**Computed mutants of a three-helix minibinder against a Ricin B lectin domain-containing protein from Rhizoctonia solani**

Target sequence (possibly one domain of the full protein): MPIDEGQYYIQSFDNDQKFVGTGPLPPVHPLPPAPLRTITDSLKDVFELKPLGGDNYILTHKIHHIDIGYDQNHNVSLLPLGDSTVVWAINRGNGEGRFRIKLTDSDKYWTATDDDSYAPIELHGSNGSSAQEWKFEISRQ
Starting binder, 84 residues: MKEKLSAEELNELFFYTSFYAAKMYVKDKISFEEALEIMMALWILIKQQYKGKTEEEKVKTLEEDKEYLKKILLLLIEDVKKNQ

Folding the sequences together gives this model.
């Protein structure tokens, strides 16, 4: 397993000022599906990583207790209620502490986009770019 | 006639409107109270659309909603200032 079970902030390798989070969400229940974005440190979220064996994990948004999946536009998102669990493969990237996150059954990687501040994280085919690399920072002991 | 926004569209609207309010405050274009009022107006609109689909018997009071939005706005103001 490349990453131990635990709670983490997820940081863009391409931009060390950017972290993974939803940004502000409306205070409604049930919470609507929402994309994960590259956002600033002040807005970063905590994710729980549960290893399933090998390189495979379930990722869960800690505060909302919602598993991470993707939407019909291939944005990485809080998983819609009542549907199947998405399993993520976390592989080593190009260097120490650098990781790539992909769907287990396809060539679809978490990709930071350069077009917008706070842009949704998209699933793209492997491109060798550091925009597909992430760092995991332990959120607490 | 205007169609009801999808949940995704409401999330995007809330996200960008909240940042817009924070940016306008940081630029001295509106007061903090005016920024909060923009967020409250959007929240009221969203709440009306969700009214039939959510159980509102436990929904926070209007004052609790305002305090939540105020906390969000303060966080976004800090974020906007860091990224000037």
């Amino acid at each position: 397993m490349p990453i131990d079970e635990g709670q983490y902030y997820i940081q863009s390798f391409d931009n060390d000022q950017k972290f993974v989070g939803t940004g502000p969400l409306p205070p409604v229940h049930p919470l609507p599906p929402a994309p994960l974005r590259t956002i600033t440190d002040s807005l970063k979220d905590v994710f729980e990583l549960k290893p399933l064996g090998g390189d495979n994990y379930i990722l869960t948004h800690k505060i909302h207790h919602i598993d991470i999946g993707y939407d019909q536009n291939h944005n990485v998102s809080l998983l819609p209620l009542g549907d199947s669990t998405v399993v993520w493969a976390i592989n080593r990237g190009n260097g120490e502490g650098r990781f790539r996150i992909k769907l287990t059954d396809s060539d679809k990687y978490w990709t930071a986009t350069d077009d917008d501040s706070y842009a949704p994280i998209e699933l793209h085919g492997s491109n060798g770019s550091s925009a597909q690399e992430w760092k995991f920072e332990i959120s607490r002991q | 006639m205007k169609e009801k926004l999808s949940a995704e569209e409401l999330n995007e609207l809330f996200f960008y409107t909240s940042f817009y309010a924070a940016k306008m405050y940081v630029k001295d274009k509106i007061s903090f109270e005016e920024a909060l009022e923009i967020m409250m107006a959007l929240w009221i609109l969203i709440k009306q659309q969700y009214k039939g689909k959510t159980e509102e018997e436990k929904v926070k009071t209007l004052e609790e909603d305002k305090e939540y939005l105020k906390k969000i706005l303060l966080l976004l103001i800090e974020d906007v200032k860091k990224n000037q």

The site is a proline-rich stretch of target loop, Thr22 to Ala34, flanked by Arg37 on a strand, the loop residues Thr40 to Leu43, and Tyr118. Most of this surface is nonpolar, with polar groups and the acidic Asp41 at one side.

The starting binder covers it with three helices. On helix 1, Phe14, Phe15 and Phe19 gather around target Pro24, while Glu12 forms a salt bridge with target Arg37. On helix 2, Trp43, Ile46 and Tyr50 lie along target Pro26 to Val28. On helix 3, Tyr68 and Leu76 add nonpolar contact, Asp79 hydrogen-bonds to target Thr40, Ser42 and Tyr118, and Lys82 pairs with target Asp41.

Structures and outcomes alike are computed by a structural model, not measured, so the effects below are likely but unverified. Each mutant is compared with the current lead, which at first is the starting binder.

1. The first mutant carries F14L, on helix 1. Phe14 packs against target Pro24, Leu25 and Pro26. The swap is predicted to diminish binding, and the lead stays as it is. The model does not settle on a position for Leu14. Leu is still nonpolar but lacks the aromatic ring, whose loss is a likely reason.

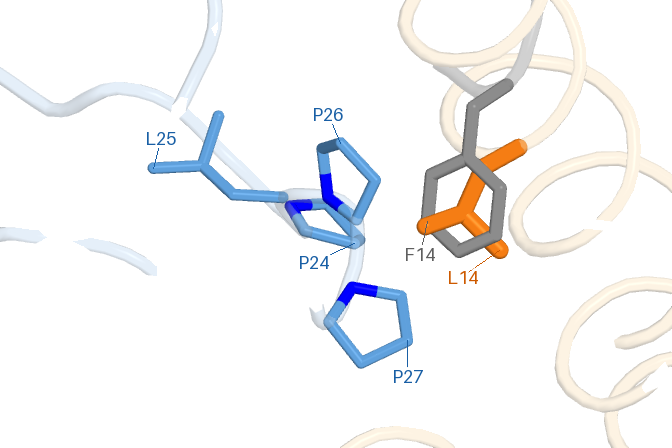
Close-up of F14L, with the old side chain gray, the new one orange and target residues Pro24, Leu25, Pro26 and Pro27 blue. Only one of the repeated predictions is pictured each time, with dashes for its possible hydrogen bonds; the description keeps to bonds found in a majority of the models.

2. F14V + W43V changes helix 1 and helix 2 together. Phe14 has the contacts just described, and Trp43 packs on target Pro27 and Val28. The mutant is predicted to leave binding about unchanged, so neither swap is kept. Val14 still reaches Pro24, Leu25 and Pro26, and Val43 keeps Pro27 but not Val28, which binder Lys47 now covers. The pair does not show how either swap fares alone.

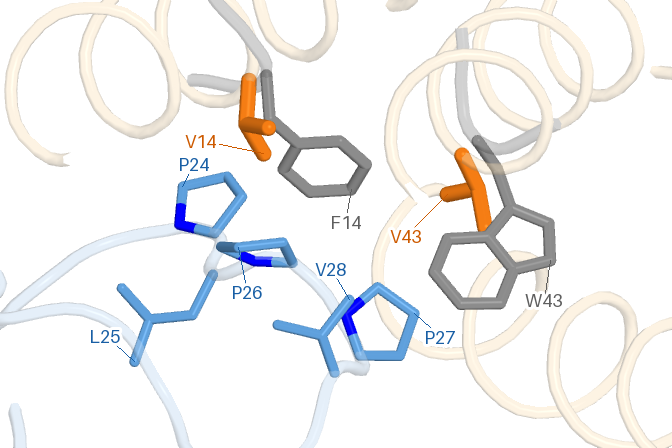
Close-up of F14V and W43V with target residues Pro24, Leu25, Pro26, Pro27 and Val28.

3. F19L + Y50E + D79T + K82R touches all three helices. Phe19 packs on target Pro24, Leu43 and Tyr118, and Tyr50 on target Val28. Asp79 hydrogen-bonds to target Thr40, Ser42 and Tyr118, and Lys82 forms a salt bridge with target Asp41. The combination is computed to be unfavorable and is set aside. None of the four new side chains has a well-defined place in the model. One possible contributor is Glu50, which puts a charge where an aromatic ring met nonpolar Val28, but the swaps cannot be separated.

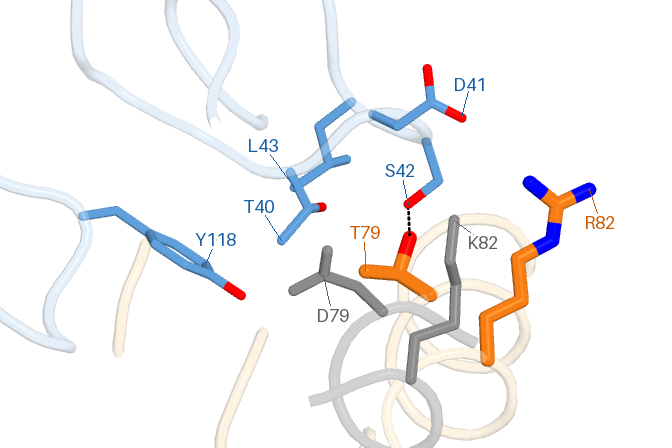
Close-up of D79T and K82R with target residues Thr40, Asp41, Ser42, Leu43 and Tyr118.

4. W43L is tested alone on helix 2, where Trp43 packs on target Pro27 and Val28. The swap is predicted to boost binding by a large margin, and Leu43 enters the current lead. Leu43 keeps the contact with Pro27, Lys47 moves onto Val28, and Tyr50 gains target His29. The smaller side chain probably fits this stretch better than the bulky Trp.

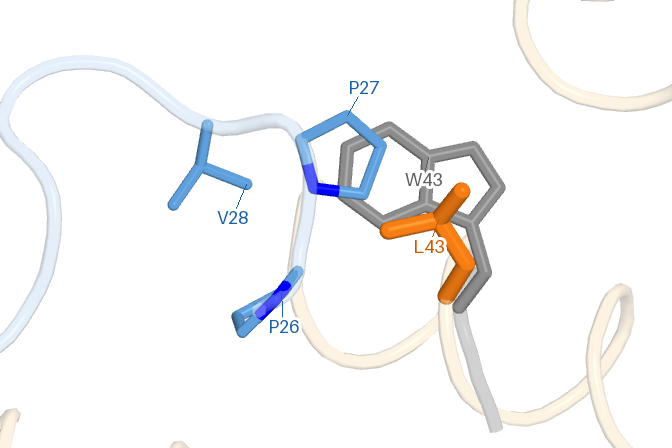
Close-up of W43L with target residues Pro26, Pro27 and Val28.

5. D79Q is a single swap on helix 3. In the current lead, Asp79 hydrogen-bonds to target Thr40 and Tyr118 and packs on Thr40 and Leu43. The mutant is computed to be unfavorable, and Asp79 stays. Gln79 keeps all of these contacts and adds packing on Tyr118, so the contacts do not explain the loss. The extra length of Gln may be what fits poorly.

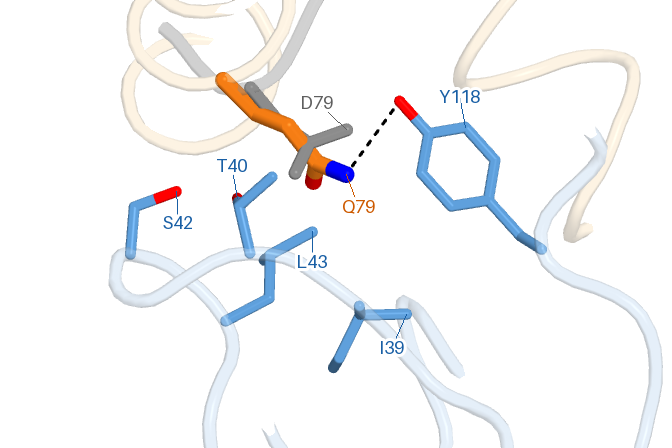
Close-up of D79Q with target residues Ile39, Thr40, Ser42, Leu43 and Tyr118.

6. K23E + D79T pairs a helix 1 position that has no steady target contact with Asp79, whose contacts are those just given. The mutant is predicted to make little difference to binding, and the lead is unchanged. Glu23 also stays clear of the target. Thr79 packs on target Thr40 and hydrogen-bonds to Ser42, giving up Tyr118 and Leu43. A short polar side chain seems tolerable here, although K23E could be masking a small effect.

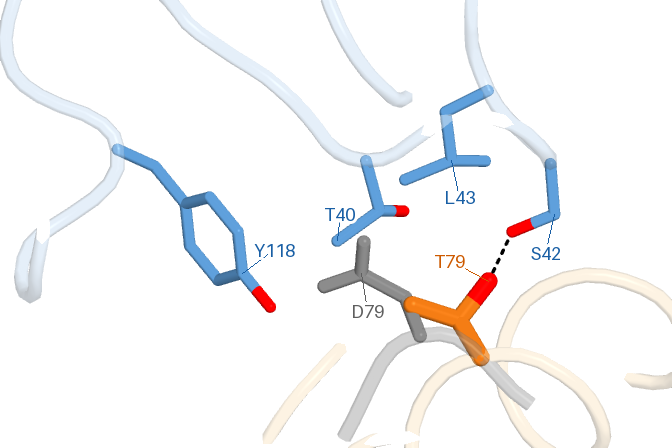
Close-up of D79T with target residues Thr40, Ser42, Leu43 and Tyr118.

7. F14E returns to the helix 1 position that packs on target Pro24, Leu25 and Pro26. This swap is predicted to diminish binding severely, and Phe14 is retained. Glu14 makes only slight contact with Pro26. Elsewhere, Tyr50 loses target His29 and Asp79 loses its packing on Leu43. The likely reason is a charged side chain placed against a nonpolar surface.

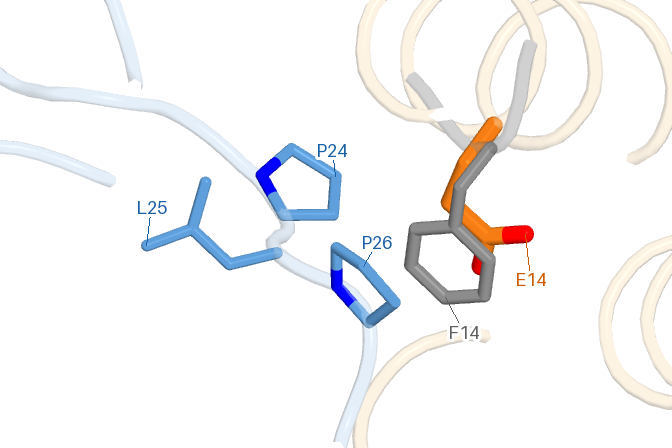
Close-up of F14E with target residues Pro24, Leu25 and Pro26.

8. F19K + L43M alters Phe19, which packs on target Pro24, Leu43 and Tyr118, and Leu43 of the lead, which packs on target Pro27. The pair is computed to be unfavorable and is not adopted. Lys19 hydrogen-bonds to Tyr118 and packs on it but leaves Pro24 and target Leu43. Met43 covers Pro26 and Pro27. Asn11, Ile46 and Ile72 gain contacts, while Lys47 loses Val28. Replacing a nonpolar ring with a charged chain at position 19 may be costly, though L43M could share the blame.

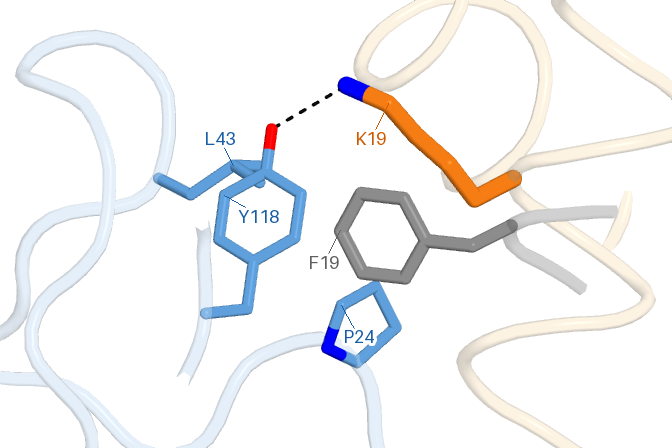
Close-up of F19K with target residues Pro24, Leu43 and Tyr118.

9. E12Y + L43F + L76I + K82R is a broad change. Glu12 forms a salt bridge with target Arg37, and binder Leu43 packs on target Pro27. Leu76 packs on target Pro24 and Leu43, and Lys82 only grazes Thr40 to Ser42. The mutant is computed to be strongly unfavorable, and the lead stands. Tyr12 finds no steady contact, Phe43 keeps Pro27, Ile76 keeps only Pro24, and Arg82 pairs with target Asp41. That new salt bridge does not rescue the design. The larger ring at position 43 is one plausible cause among several.

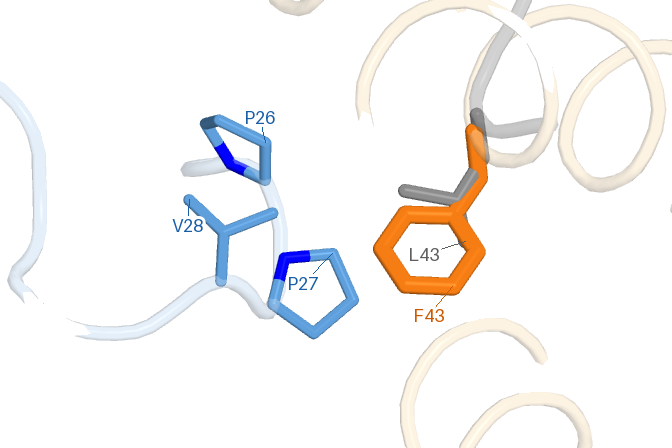
Close-up of L43F with target residues Pro26, Pro27 and Val28.

10. L43W + L75R + L76E + E78D restores Trp at position 43 and changes three helix 3 residues. Leu43 packs on target Pro27, and Leu76 on target Pro24 and Leu43. Leu75 lightly touches Ser42 and Leu43, and Glu78 packs on Ser42. The combination is predicted to diminish binding severely, and none of it is kept. The model gives no reliable placement for any of the new side chains. Glu76 puts a charge where a nonpolar side chain met Pro24 and target Leu43, a likely contributor, but the share of each swap is unknown.

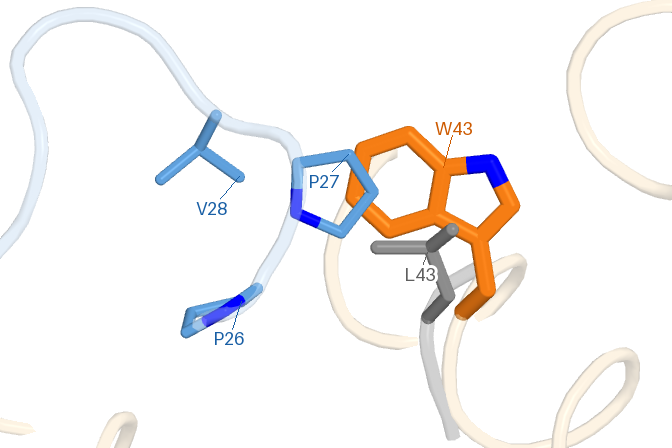
Close-up of L43W with target residues Pro26, Pro27 and Val28.

11. E8R + Y68F + I72T + D79N spans helices 1 and 3. Glu8 packs on target Pro33, and Tyr68 packs on Pro27 and hydrogen-bonds to the backbone of Leu25. Ile72 lightly touches Pro24, and Asp79 has its usual contacts with Thr40, Leu43 and Tyr118. Binding is predicted to stay about level, and the lead is not replaced. Arg8 forms a salt bridge with target Asp71 and packs on Pro35. Phe68 keeps Pro27 but, lacking the hydroxyl, loses the hydrogen bond. Thr72 still touches Pro24 lightly, and Asn79 hydrogen-bonds to Thr40, Ser42 and Tyr118. Gains and losses may roughly cancel.

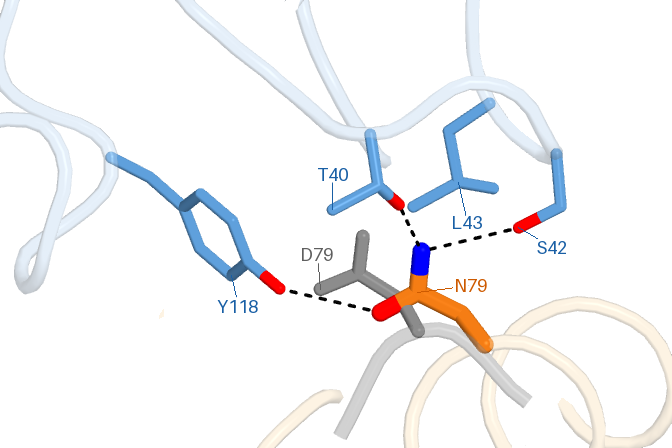
Close-up of D79N with target residues Thr40, Ser42, Leu43 and Tyr118.

12. E8K + F15Y + D65E + I72G again combines helices 1 and 3. Glu8 packs on target Pro33, and Phe15 on Gly23, Pro24, Arg37 and Tyr118. Asp65 and Ile72 make only light contact, with Pro27 and Pro24. The mutant is computed to be unfavorable and is dropped. Tyr15 keeps every contact of Phe15, Lys8 only brushes Asn73, and Glu65 and Gly72 have no steady contact. Tyr50 loses His29 and Lys47 loses Val28. Gly72 removes a nonpolar side chain, which may contribute, but no single swap can be blamed.

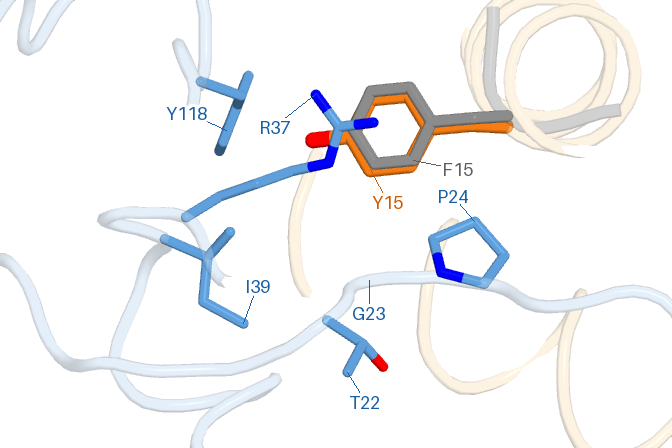
Close-up of F15Y with target residues Thr22, Gly23, Pro24, Arg37, Ile39 and Tyr118.

13. N11D + D79A removes one acid and adds another. Asn11 packs on target Pro32, while Asp79 hydrogen-bonds to Thr40 and Tyr118 and packs on Thr40 and Leu43. The mutant is predicted to bind about as well as the lead, which stays in place. Asp11 packs on Pro32 and Ala34 and takes over the salt bridge with Arg37 from binder Glu12. Ala79 keeps the packing but has no side-chain hydrogen bond to offer. The new charge pairing may offset that loss.

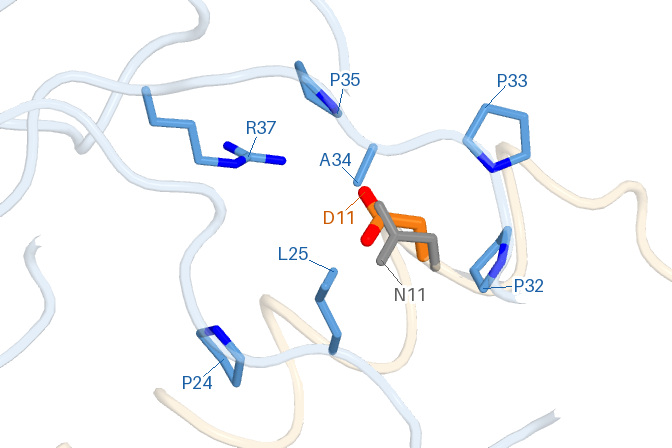
Close-up of N11D with target residues Pro24, Leu25, Pro32, Pro33, Ala34, Pro35 and Arg37.

14. A7F + K23Y + Y50H + N83L changes residues on all three helices. Ala7 packs on target Pro32, and Tyr50 on Val28 and His29. Lys23 has no steady contact, and Asn83 touches Thr40 and Tyr118 only lightly. The set is predicted to diminish binding and is rejected. Phe7 covers Pro32 and Pro33, but His50 has only a light touch on Val28, Leu83 barely meets Tyr118, and Tyr68 loses its hydrogen bond to the backbone of Leu25. The smaller, more polar His50 is a possible cause.

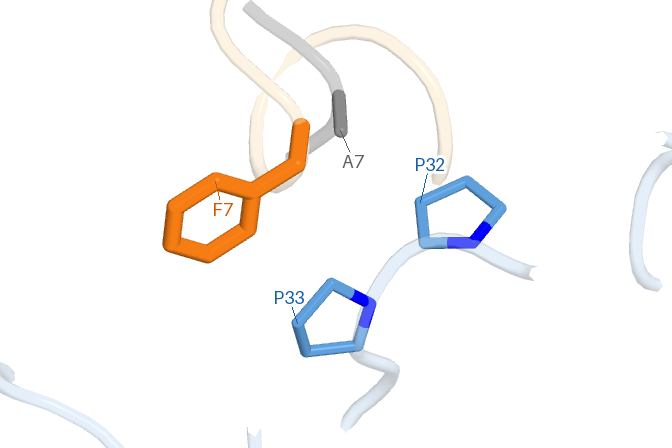
Close-up of A7F with target residues Pro32 and Pro33.

15. A7P + K53E joins a helix 1 swap to one in a binder loop. Ala7 packs on target Pro32, and Lys53 has no steady target contact. The pair is computed to be favorable, and both swaps join the current lead. Pro7 still packs on Pro32, and Glu53 remains away from the target. The contacts do not explain the gain, nor do they say which swap brings it.

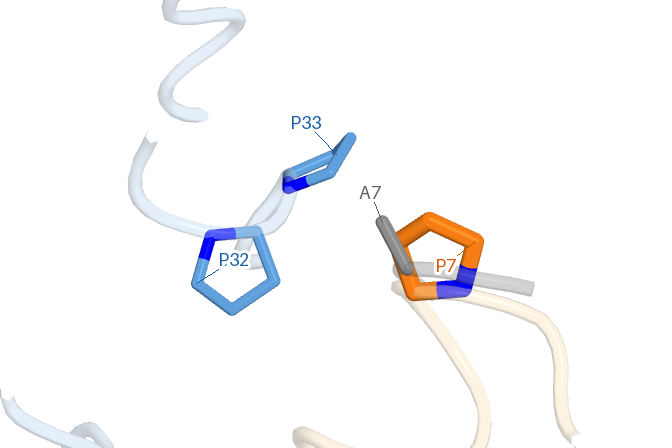
Close-up of A7P with target residues Pro32 and Pro33.

16. N11S + S18T + K51L + L75K builds on that lead. Asn11 packs on target Pro32, Ser18 on Pro24, and Lys51 and Leu75 make light contacts, with His29 and with Ser42 and Leu43. The combination is predicted to boost binding, and all four swaps are carried forward. Ser11 hydrogen-bonds to the backbone of Pro33 and packs on Ala34, Leu51 packs on Val28, and Lys75 on target Leu43. Thr18 touches Pro24 lightly. Tyr50 exchanges His29 for Leu31, with a hydrogen bond to its backbone, while Pro7 loses Pro32 and Glu78 loses Ser42. Nonpolar Leu51 against Val28 may help, but credit cannot be divided.

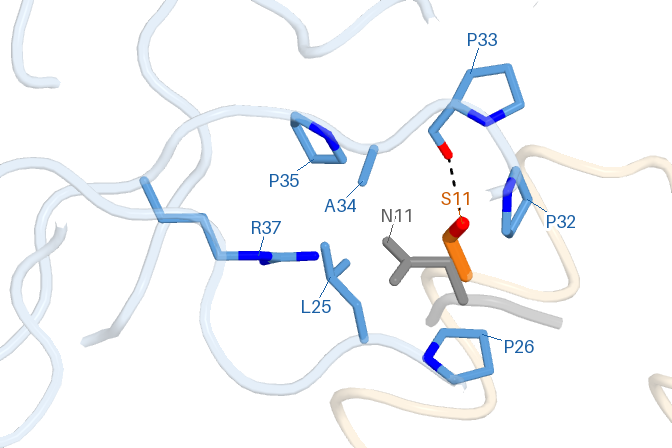
Close-up of N11S with target residues Leu25, Pro26, Pro32, Pro33, Ala34, Pro35 and Arg37.

17. Y68D + L76V changes two helix 3 residues. Tyr68 packs on target Pro27, and Leu76 on Pro24 and Leu43. The mutant is computed to be favorable, and both swaps enter the lead. Asp68 still packs on Pro27, and Val76 keeps Pro24 but releases target Leu43. Phe14 and Ile72 gain Pro27, and Thr18 now packs on Pro24. The smaller side chains may let these neighbors settle closer, though the pair leaves their separate effects open.

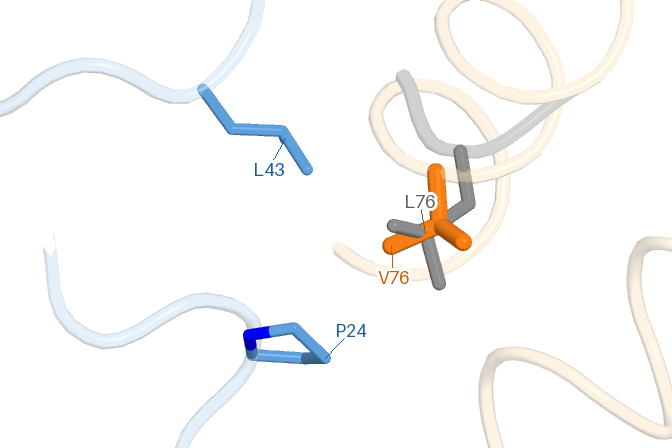
Close-up of L76V with target residues Pro24 and Leu43.

18. L51T + D79Q tests one recently added residue and one original. Leu51 packs on target Val28. Asp79 hydrogen-bonds to Thr40, Ser42 and Tyr118 and packs on Thr40 and Leu43. The pair is predicted to diminish binding, and the lead holds. Thr51 only grazes His29. Gln79 hydrogen-bonds to Thr40 alone, while packing on Thr40, Leu43 and Tyr118. Ile46 loses Pro26 and Tyr50 loses Leu31. The smaller, more polar Thr51 probably gives up useful nonpolar contact, but D79Q may also contribute.

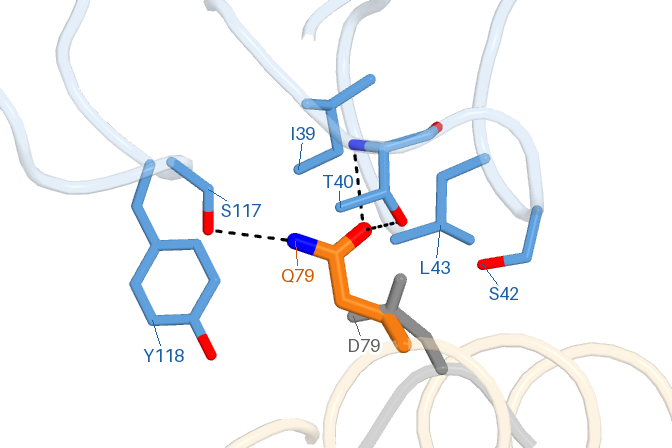
Close-up of D79Q with target residues Ile39, Thr40, Ser42, Leu43, Ser117 and Tyr118.

The best design overall is mutant 17, which combines W43L, A7P, K53E, N11S, S18T, K51L, L75K, Y68D and L76V. It is computed to be far more favorable than the starting binder.

Final binder: MKEKLSPEELSELFFYTTFYAAKMYVKDKISFEEALEIMMALLILIKQQYLGETEEEKVKTLEEDKEDLKKILLKVIEDVKKNQ

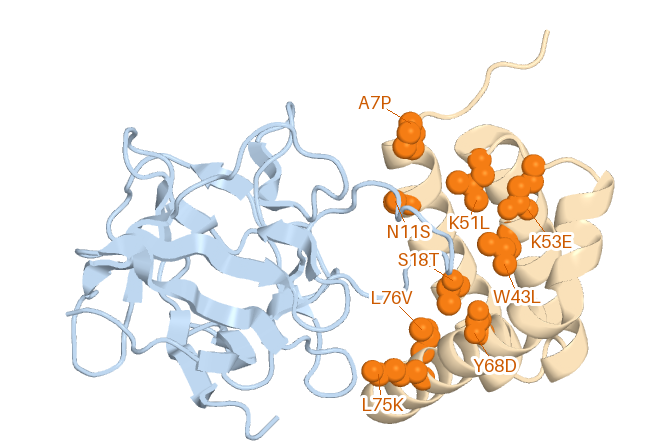
The whole final complex, with the target pale blue, the binder pale orange and the side chains that differ from the start shown as orange spheres.

**What this target wants from a binder**

The predictions favor a nonpolar face on helix 1 against the proline-rich loop. Phe14 has the clearest support: Leu and Glu each do worse there alone, Glu by far, and Val holds level only alongside a change at Trp43. Phe15 and Phe19 also sit at the center of the modelled contact. Every mutant that alters either is predicted to be weaker, but always with other swaps present.

On helix 2, position 43 favors a mid-sized nonpolar residue. Leu is far better than Trp in a direct test, and combinations with Met, Phe or Trp all lose. Tyr50 is best left alone, since the sets containing Glu or His there are unfavorable. Leu51 looks useful beside target Val28, with the same caution about combined swaps.

On helix 3, Asp79 suits the polar patch around target Thr40, Ser42 and Tyr118. Gln is unfavorable there, while Thr, Asn and Ala can each appear in mutants that hold level, so its hydrogen bonds may not be essential. Position 76 favors a small nonpolar residue such as Val, and the one set that places Glu there fares very badly. Asp at 68 and Ser at 11 belong to favorable combinations, but their own shares are untested.

The main things to avoid are charge against the proline-rich surface and excess bulk at position 43. An added salt bridge is no guarantee of a gain: those with target Asp41 and Asp71 appear in mutants that do not improve on the lead.